A lone tryptophan lies among the phenylalanines, tyrosines and polar side chains of a largely helical site on the target, a Sel1 repeat family protein. The binder is an 81-residue miniprotein with two helices. All structures and binding effects described here are computed, and none is measured.

Target sequence: MHARHVPVYLVLLGVLNTVYAGFDEGFSAFQRGDFTAALREWRPLAEQGNAAAQSNLGMMYVQGKGVPQDFKEAIKWYRLAAEQGAALARSNLGVLYANGYGVPQNHVVAYALFSLAAASAPDSIALEERDRITASMTPQEIEAAQKLTQDMSGNPIKAIDAYLH

Starting binder: MRRRDDDDDDDDDDDIDEIVLEILELLFAQQNYQYNKEALARSSSGDEDPDEVERKIEEIDEELEEIERELREAFRKLREA

Folding the sequences together gives this model.
């Protein structure tokens, strides 16, 4: 009897199929209200760097579904997805900063996040929220937010952290 | 007196605004439907019935259109609050 030997590329294809099936399985479970199953599928994907799964995990912490509500944990996952260019995670993070959930309220950071989200997705919804918060910002804050938006062309999260430091 | 839970203004931010939560939930649904649409489009190169795949994509597009309308309404409510 020959020793079984599976080529590396067949093992890698099996892993890729499992990743795609796991993400879809998580959403199906979520739609059924099986949040434990949704977490079981999405958490490993999020830990491996899947930006969509990271955004989904962030939302589960916002809602307290399958885990206790925790805005700081939600921000951790949204930050990871936002670093990868996920426009949705950038919008979500902007909403949390604009309203002070899990972080001190900061309209400068929120403005910049909404601006960046709108630039990467042809959707005016982020701009509408940016415009709403502008009414409570000083001219100096608006100028700082526009500069921060420019600085975010590299690593947006590093730019935010440098601004807040 | 300052020790009462519901009177305390220590700013824990545990209560999320209902309209803000609605917005976040709609963005979440939008992302997941878009992911499913992309996955279906990728699988359409297989043995699946093309008419069934097309119908499923149309259903997802209808969901995405409704989500977009709800997002615009939720943001409008937020501006008015």
């Amino acid at each position: 009897m020959h020793a079984r030997h599976v080529p590396v590329y067949l093992v890698l294809l099996g892993v890729l199929n499992t990743v795609y099936a796991g993400f879809d399985e998580g959403f199906s479970a979520f739609q059924r209200g099986d949040f434990t199953a949704a977490l079981r599928e999405w958490r490993p994907l999020a830990e491996q760097g899947n930006a969509a799964a990271q955004s989904n995990l962030g939302m589960m912490y916002v809602q307290g579904k399958g885990v206790p509500q925790d805005f700081k944990e939600a921000i951790k996952w949204y930050r990871l997805a936002a670093e990868q260019g996920a426009a949705l995670a950038r919008s979500n993070l902007g909403v949390l900063y604009a309203n002070g959930y899990g972080v001190p309220q900061n309209h400068v950071v929120a403005y910049a996040l909404f601006s960046l989200a709108a630039a990467s997705a042809p959707d005016s919804i982020a701009l509408e929220e940016r415009d709403r918060i502008t009414a409570s910002m000083t001219p100096q804050e608006i100028e700082a937010a526009q500069k921060l938006t420019q600085d975010m062309s590299g690593n947006p999260i590093k730019a935010i952290d440098a601004y807040l430091h | 007196m300052r020790r009462r839970d519901d009177d305390d203004d220590d700013d824990d931010d545990d209560d999320i605004d209902e309209i803000v939560l609605e917005i976040l939930e709609l963005l979440f649904a939008q992302q997941n439907y878009q992911y499913n649409k992309e996955a279906l489009a990728r699988s359409s190169s297989g043995d699946e019935d093309p008419d069934e795949v097309e119908r499923k994509i149309e259903e997802i597009d209808e969901e995405l259109e409704e989500i977009e309308r709800e997002l615009r309404e939720a943001f409008r409510k937020l501006r008015e609050a």

Each trial edits the best design so far, which at first is the starting binder. Residues belong to the binder unless identified as the target's.

## Trial 1: position 24

What does L24A do in the first helix? It is predicted to weaken binding. Leucine packs against target M59, N92 and V95, whereas alanine only grazes the first two. E25 also loses its hold on target Q63. In this design, the lost packing probably goes uncompensated.

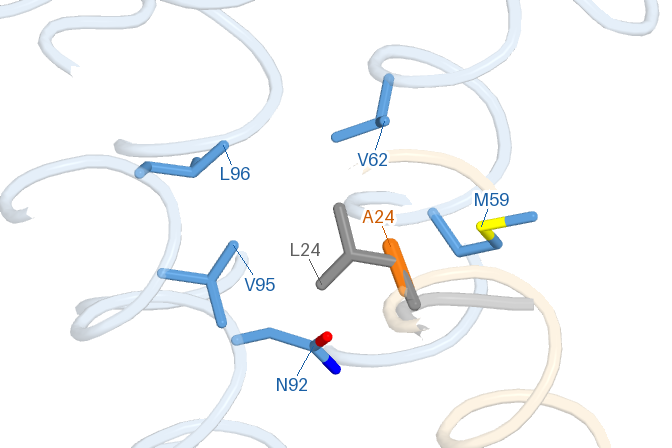
L24A with target M59, V62, N92 and V95; in all close-ups, old side chains are gray, new ones orange and target residues blue. Throughout, dashed lines are the polar contacts of just the one model drawn; the text counts only contacts that most of the models share.

## Trial 2: position 32

How does N32V fare? Predicted affinity falls. Valine still rests against target F27 but cannot make asparagine's hydrogen bond to target N56. The pose shifts, and E25 loses its hydrogen bond to target Q63. This position seems to need a polar group as well as packing.

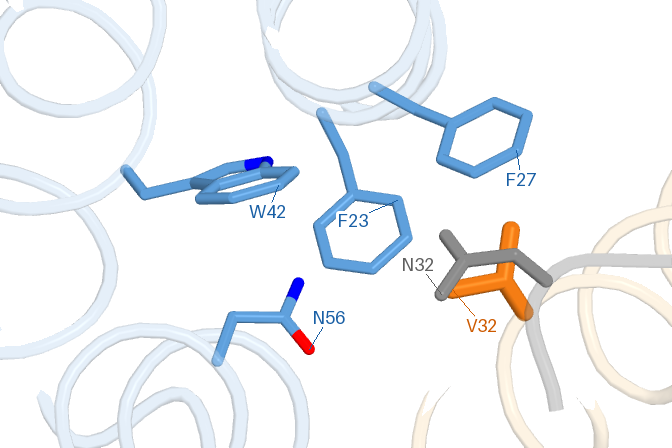
N32V with target F23, F27, W42 and N56.

## Trial 3: position 35

What follows from Y35E? The edit is expected to reduce affinity. Tyrosine lies against target F23 and A52, while glutamate reaches only F23. A carboxylate is probably a poor substitute for a ring on this nonpolar patch.

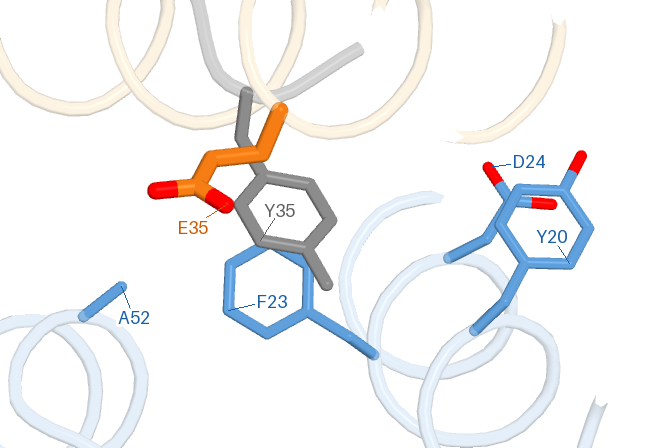
Y35E with target Y20, F23, D24 and A52.

## Trial 4: position 33

What happens with Y33R? The design is inferior by the score. Tyrosine's hydrogen bond to target Q31 disappears, and arginine merely brushes target F27 and Q31. Elsewhere, L21 gains contact with target F71, but E25 loses its hydrogen bond to target Q63. The lost bonds may outweigh the new packing.

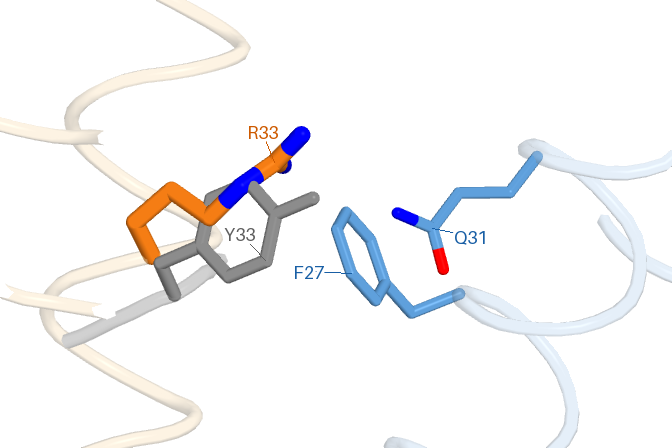
Y33R beside target F27 and Q31.

## Trial 5: positions 20 and 31

How does V20A+Q31N compare? The pair is predicted to weaken binding. Q31 hydrogen-bonds to target S55, N56 and the backbone of A52, and packs against target A52 and L88. Here N31 keeps only the L88 contact. Alanine at 20 retains just a faint touch on target N99, while N36 and L40 settle against target Y20. The lost hydrogen bonds may matter, but neither edit can be blamed alone.

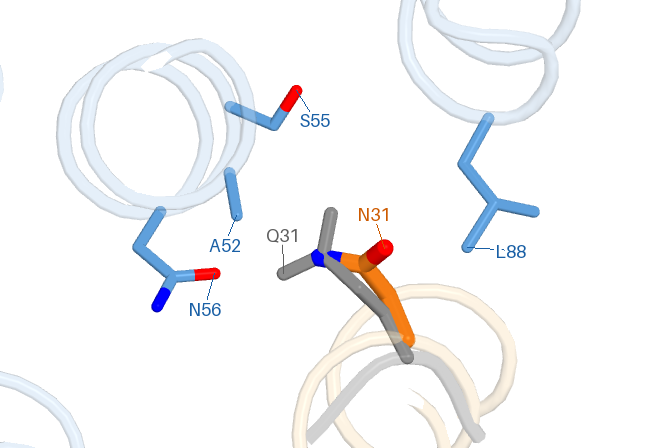
Q31N with target A52, S55, N56 and L88.

## Trial 6: positions 15, 24, 28 and 32

What comes of D15N+L24D+F28L+N32V? Predicted affinity falls sharply. The binder cannot be placed reliably, so its new contacts are unknown. D15 has no lasting contact to lose, but F28 gives up a ring that sits against target F30, W42, N56 and M59. L24D puts a charge beside target M59 and V95, and N32V is already unfavorable alone. These costs plausibly add up.

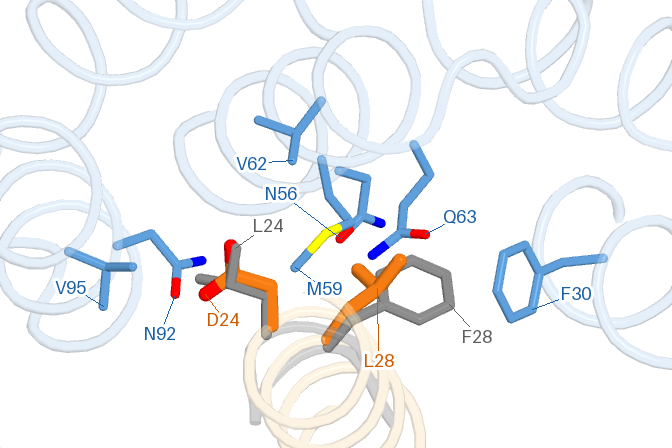
F28L and L24D with target F30, N56, M59, N92 and V95.

## Trial 7: positions 16 and 78

What is the effect of I16P+L78F? Together they are expected to reduce affinity. Proline loses isoleucine's faint contact with target Y101. In the second helix, phenylalanine packs against target R132, which leucine hardly reaches. These contacts do little to explain the result, though proline, lacking a backbone NH, may disturb the first helix.

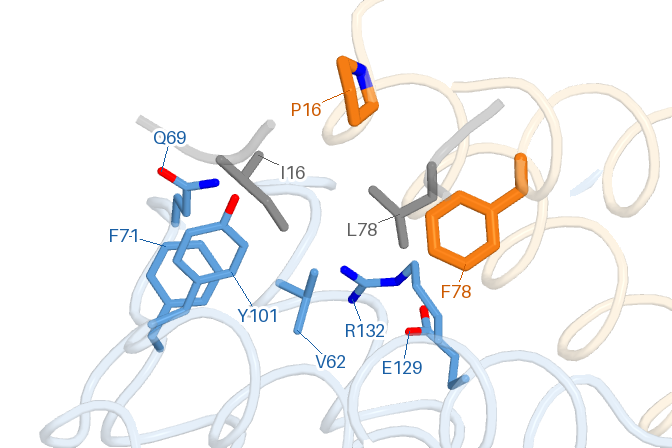
L78F and I16P with target F71, Y101, E129 and R132.

## Trial 8: positions 20, 31, 75 and 79

How does V20L+Q31T+F75H+R79W turn out? It is inferior by the score. L20 gains firmer contact with target N99. H75 keeps phenylalanine's packing on target I125 and adds a hydrogen bond to target E129. However, T31 makes none of glutamine's hydrogen bonds, and W79 lies against target D131 and R132 without arginine's salt bridge to target E128. The loss at 31 is a plausible contributor, though it is not isolated.

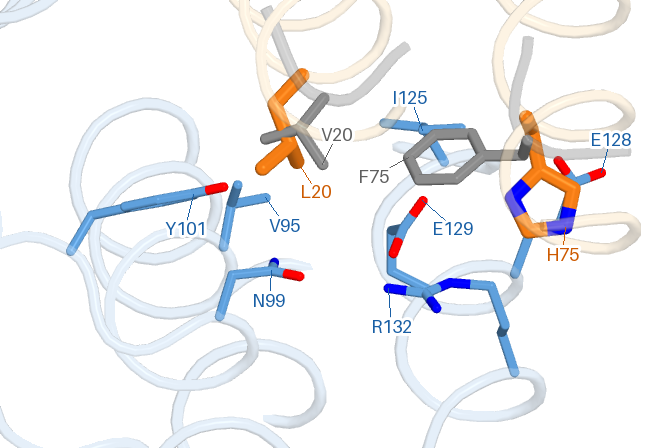
F75H and V20L with target V95, N99, I125, E128 and E129.

## Trial 9: positions 14 and 27

What does D14Q+L27I do? Predicted affinity is about unchanged, and the edits are not kept. Position 14 has no persistent contact either way. Leucine at 27 skims target L88, S91 and N92, while isoleucine packs against target L88 and I125, with no evident benefit.

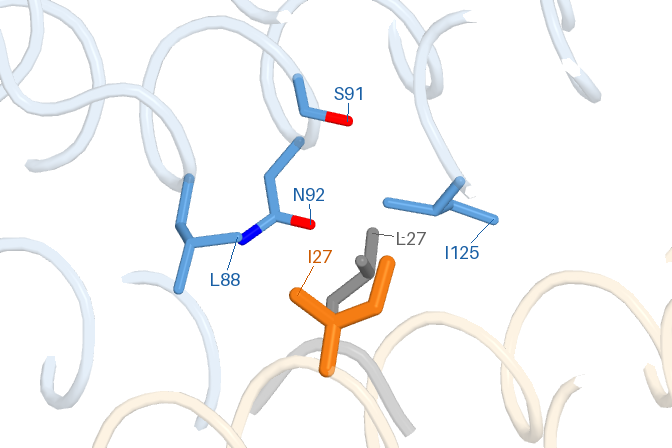
L27I with target L88, S91, N92 and I125.

## Trial 10: positions 24, 25, 28 and 71

What results from L24W+E25L+F28Y+L71D? The set is predicted to weaken binding. Y28 hydrogen-bonds to target S55 and N92 but leaves target F30 and W42. W24 trades target M59 for I125, L25 loses glutamate's contacts with target M59 and Q63, and D71 loses a light touch on target I125. New hydrogen bonds may not repay the lost aromatic packing, although any of the edits could contribute.

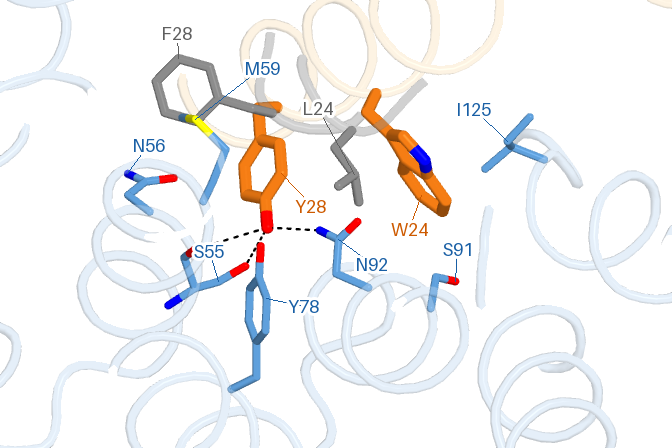
F28Y and L24W with target S55, N56, M59, N92 and I125.

## Trial 11: position 16

What about I16R? The design is level by the score, and the edit is dropped. Isoleucine only brushes target Y101, while arginine ends up near the similarly positive target R132. Any repulsion appears to cost little, perhaps because the position is peripheral.

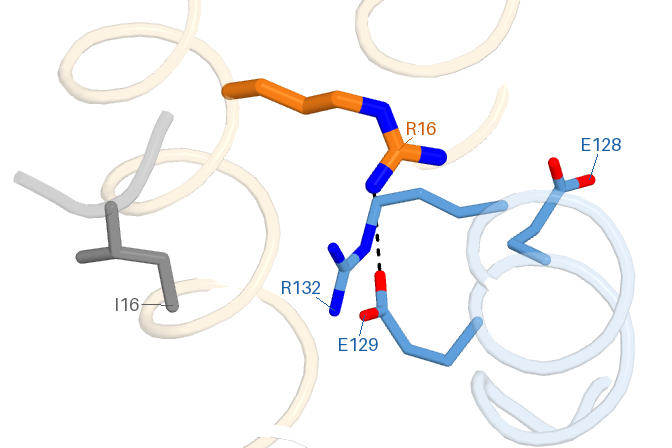
I16R with target E128, E129 and R132, the old binder laid onto the new pose.

## Trial 12: positions 5 and 79

How does D5S+R79H fare? Predicted affinity rises, and this becomes the best design so far. Histidine gives up arginine's salt bridge to target E128, but hydrogen-bonds to target E129 and packs against target E129 and R132. A compact, mostly neutral ring may suit this mix of charges. Meanwhile, L21 gains a backbone hydrogen bond to target Q63 and packing on target F71, as E25 lets go of Q63. Loop position 5 has no stable contact, but its edit cannot be ruled out as a cause.

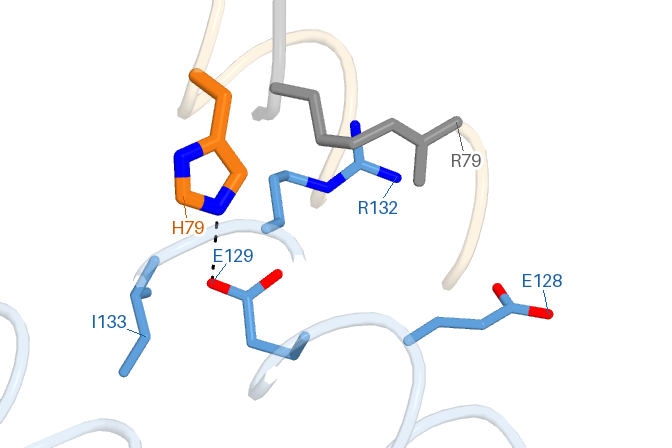
R79H with target E128, E129 and R132.

## Trial 13: position 31

What does Q31N do by itself? It is expected to enhance affinity and is carried forward. The shorter amide loses the bond to target S55 but keeps those to target N56 and the A52 backbone, along with packing on target A52 and L88. L24 gains target L96 and R72 packs against target E128, while L21 loses its recent contacts. Asparagine may let the helices seat better. In trial 5, paired with V20A on the starting binder, it makes no such hydrogen bonds, so context seems to matter.

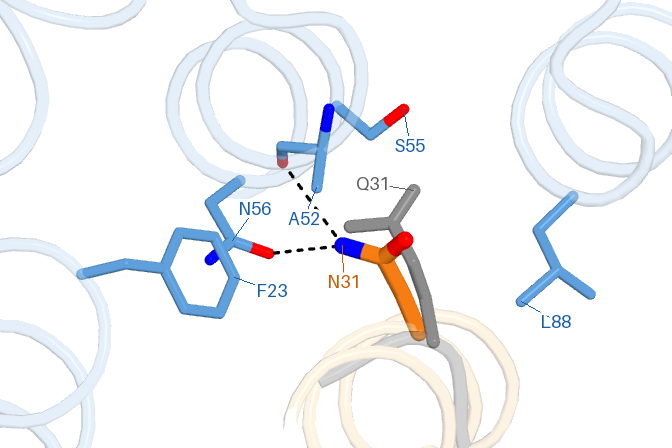
Q31N with target F23, A52, S55, N56 and L88.

## Trial 14: positions 3 and 27

What follows from R3Y+L27M? Predicted affinity barely moves, and neither edit stays. Methionine adds target V95 to leucine's contacts with target S91 and N92. In the loop, Y3 loses arginine's contact with target Y101, but R2 takes it over, which may cushion the change.

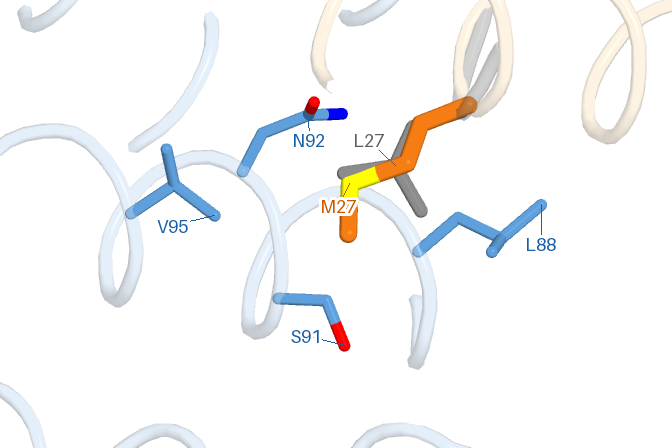
L27M with target L88, S91, N92 and V95.

## Trial 15: positions 27, 29, 36 and 39

What happens with L27Y+A29Y+N36H+A39F? The combination is predicted to strengthen binding and becomes the best design so far. Y27 adds target L88 to its contacts with target S91 and N92, and Y29 reaches target F27, which alanine does not. H36 exchanges a hydrogen bond to target D24 for bonding and packing with target Y20, where F39 also rests. L21 regains target Q63 and F71 and adds target V62, though L24 leaves target L96 and E25 leaves target M59. Broader coverage by rings probably helps, but the credit cannot be divided.

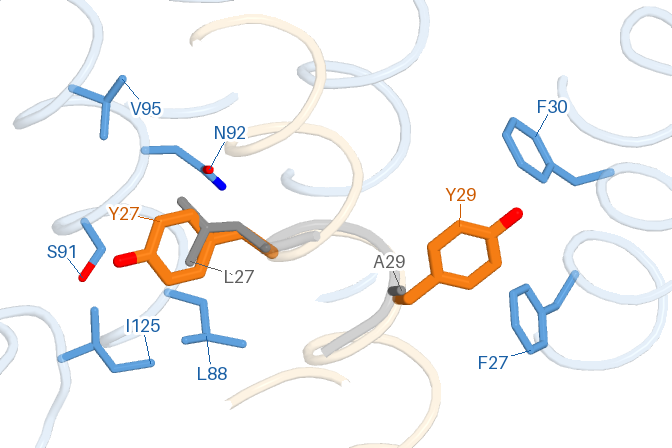
L27Y and A29Y with target F27, F30, L88, S91 and N92.

## Trial 16: positions 1, 24, 30 and 39

How does M1L+L24A+Q30L+F39A compare? No clear change in affinity is predicted, so the set is not adopted. A24 keeps target V62 but loses target N92 and V95. L30 packs against target L88 as glutamine does, and position 1 stays unengaged. A39 still meets target Y20, although H36 stops packing there. Unlike in trial 1, L24A is tolerated, perhaps because the added rings or the accompanying edits compensate.

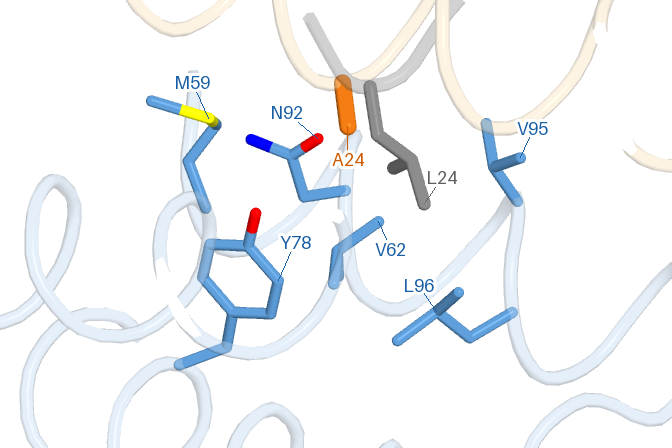
L24A with target M59, V62, N92, V95 and L96.

## Trial 17: positions 3 and 6

What is the effect of R3L+D6N? The design is comparable by the score, and the edits are left behind. Leucine packs against target F71 and Y101, whereas R3 now has no regular partner. Position 6 stays unengaged. Contacts from this probably flexible loop seem to count for little.

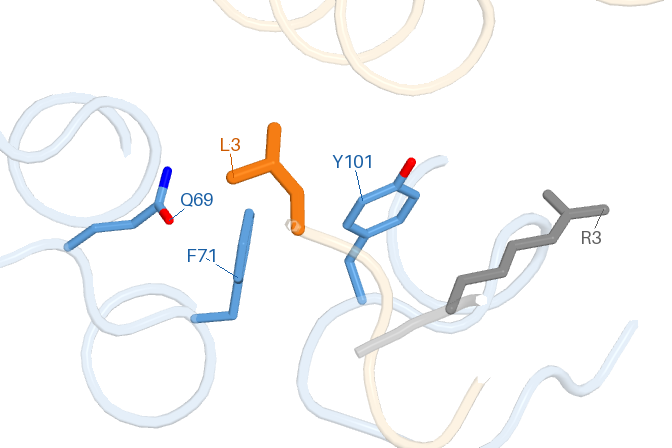
R3L with target Q69, F71 and Y101, the old binder laid onto the new pose.

## Trial 18: positions 17, 25, 27 and 68

What comes of D17E+E25K+Y27E+E68A? The set is expected to reduce affinity greatly. K25 forfeits glutamate's salt bridge to target K65. E27 hydrogen-bonds to target S91 but loses the ring's packing and brings negative charge near target E129. E17 lacks aspartate's hydrogen bond to target Y101, and A68 scarcely reaches target I125. N31 also loses target A52, and Y35 its hydrogen bond to target N50. Mismatched charges likely contribute, though no edit is tested alone.

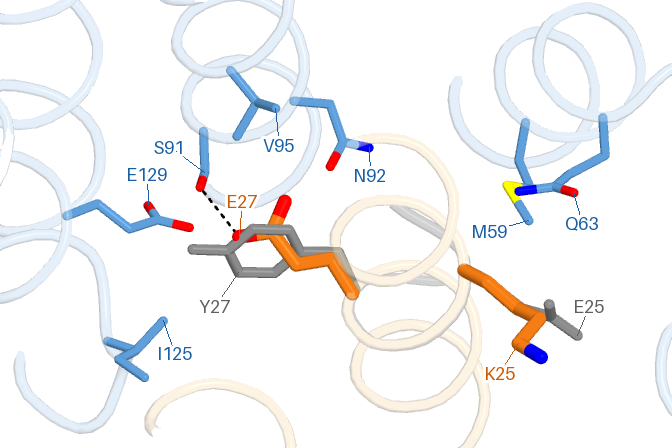
Y27E and E25K with target Q63, S91, N92 and E129.

## What this target wants from a binder

The best design overall comes from trial 15 and carries D5S+L27Y+A29Y+Q31N+N36H+A39F+R79H. It is far superior to the start by the score, and its interface is modelled with confidence.

Final binder: MRRRSDDDDDDDDDDIDEIVLEILELYFYQNNYQYHKEFLARSSSGDEDPDEVERKIEEIDEELEEIERELREAFRKLHEA

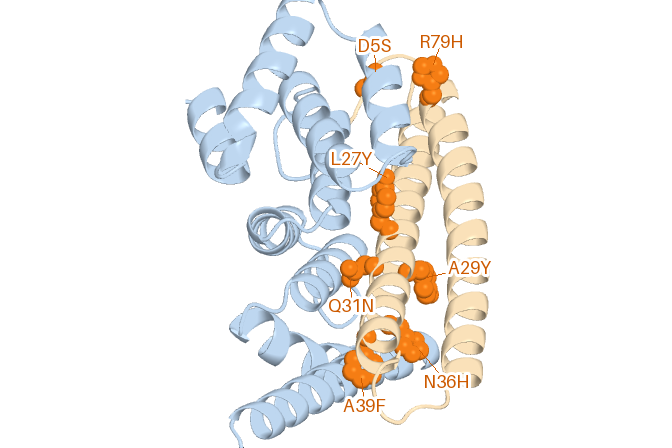
The final complex, with the target pale blue, the binder pale orange and side chains that differ from the start as orange spheres.

The predictions favor a first helix rich in rings. F28 sits against target F27, F30, W42, N56 and M59, and Y35 against target Y20, F23 and A52. Y33 lies on target F27. Y27, Y29, H36 and F39 are favored as a group, extending coverage over target L88, F27 and Y20. Leucines at 21 and 24 supply nonpolar packing around target V62, though 24 and 39 can shrink in at least one combination.

Among these rings, the predictions favor small amides at 31 and 32, both hydrogen-bonded to target N56. Acidic side chains suit 17 and 25, facing target Y101 and K65. On the second helix, E68, L71, R72 and F75 gather around target I125, with R72 paired to target E128 and H79 resting on target R132.

The single edits argue against valine at 32, glutamate at 35 and arginine at 33. Combined edits suggest, less firmly, avoiding proline at 16, acids at 24 and 27, lysine at 25 and replacements for F28. Extra contacts from the N-terminal loop bring no clear predicted gain.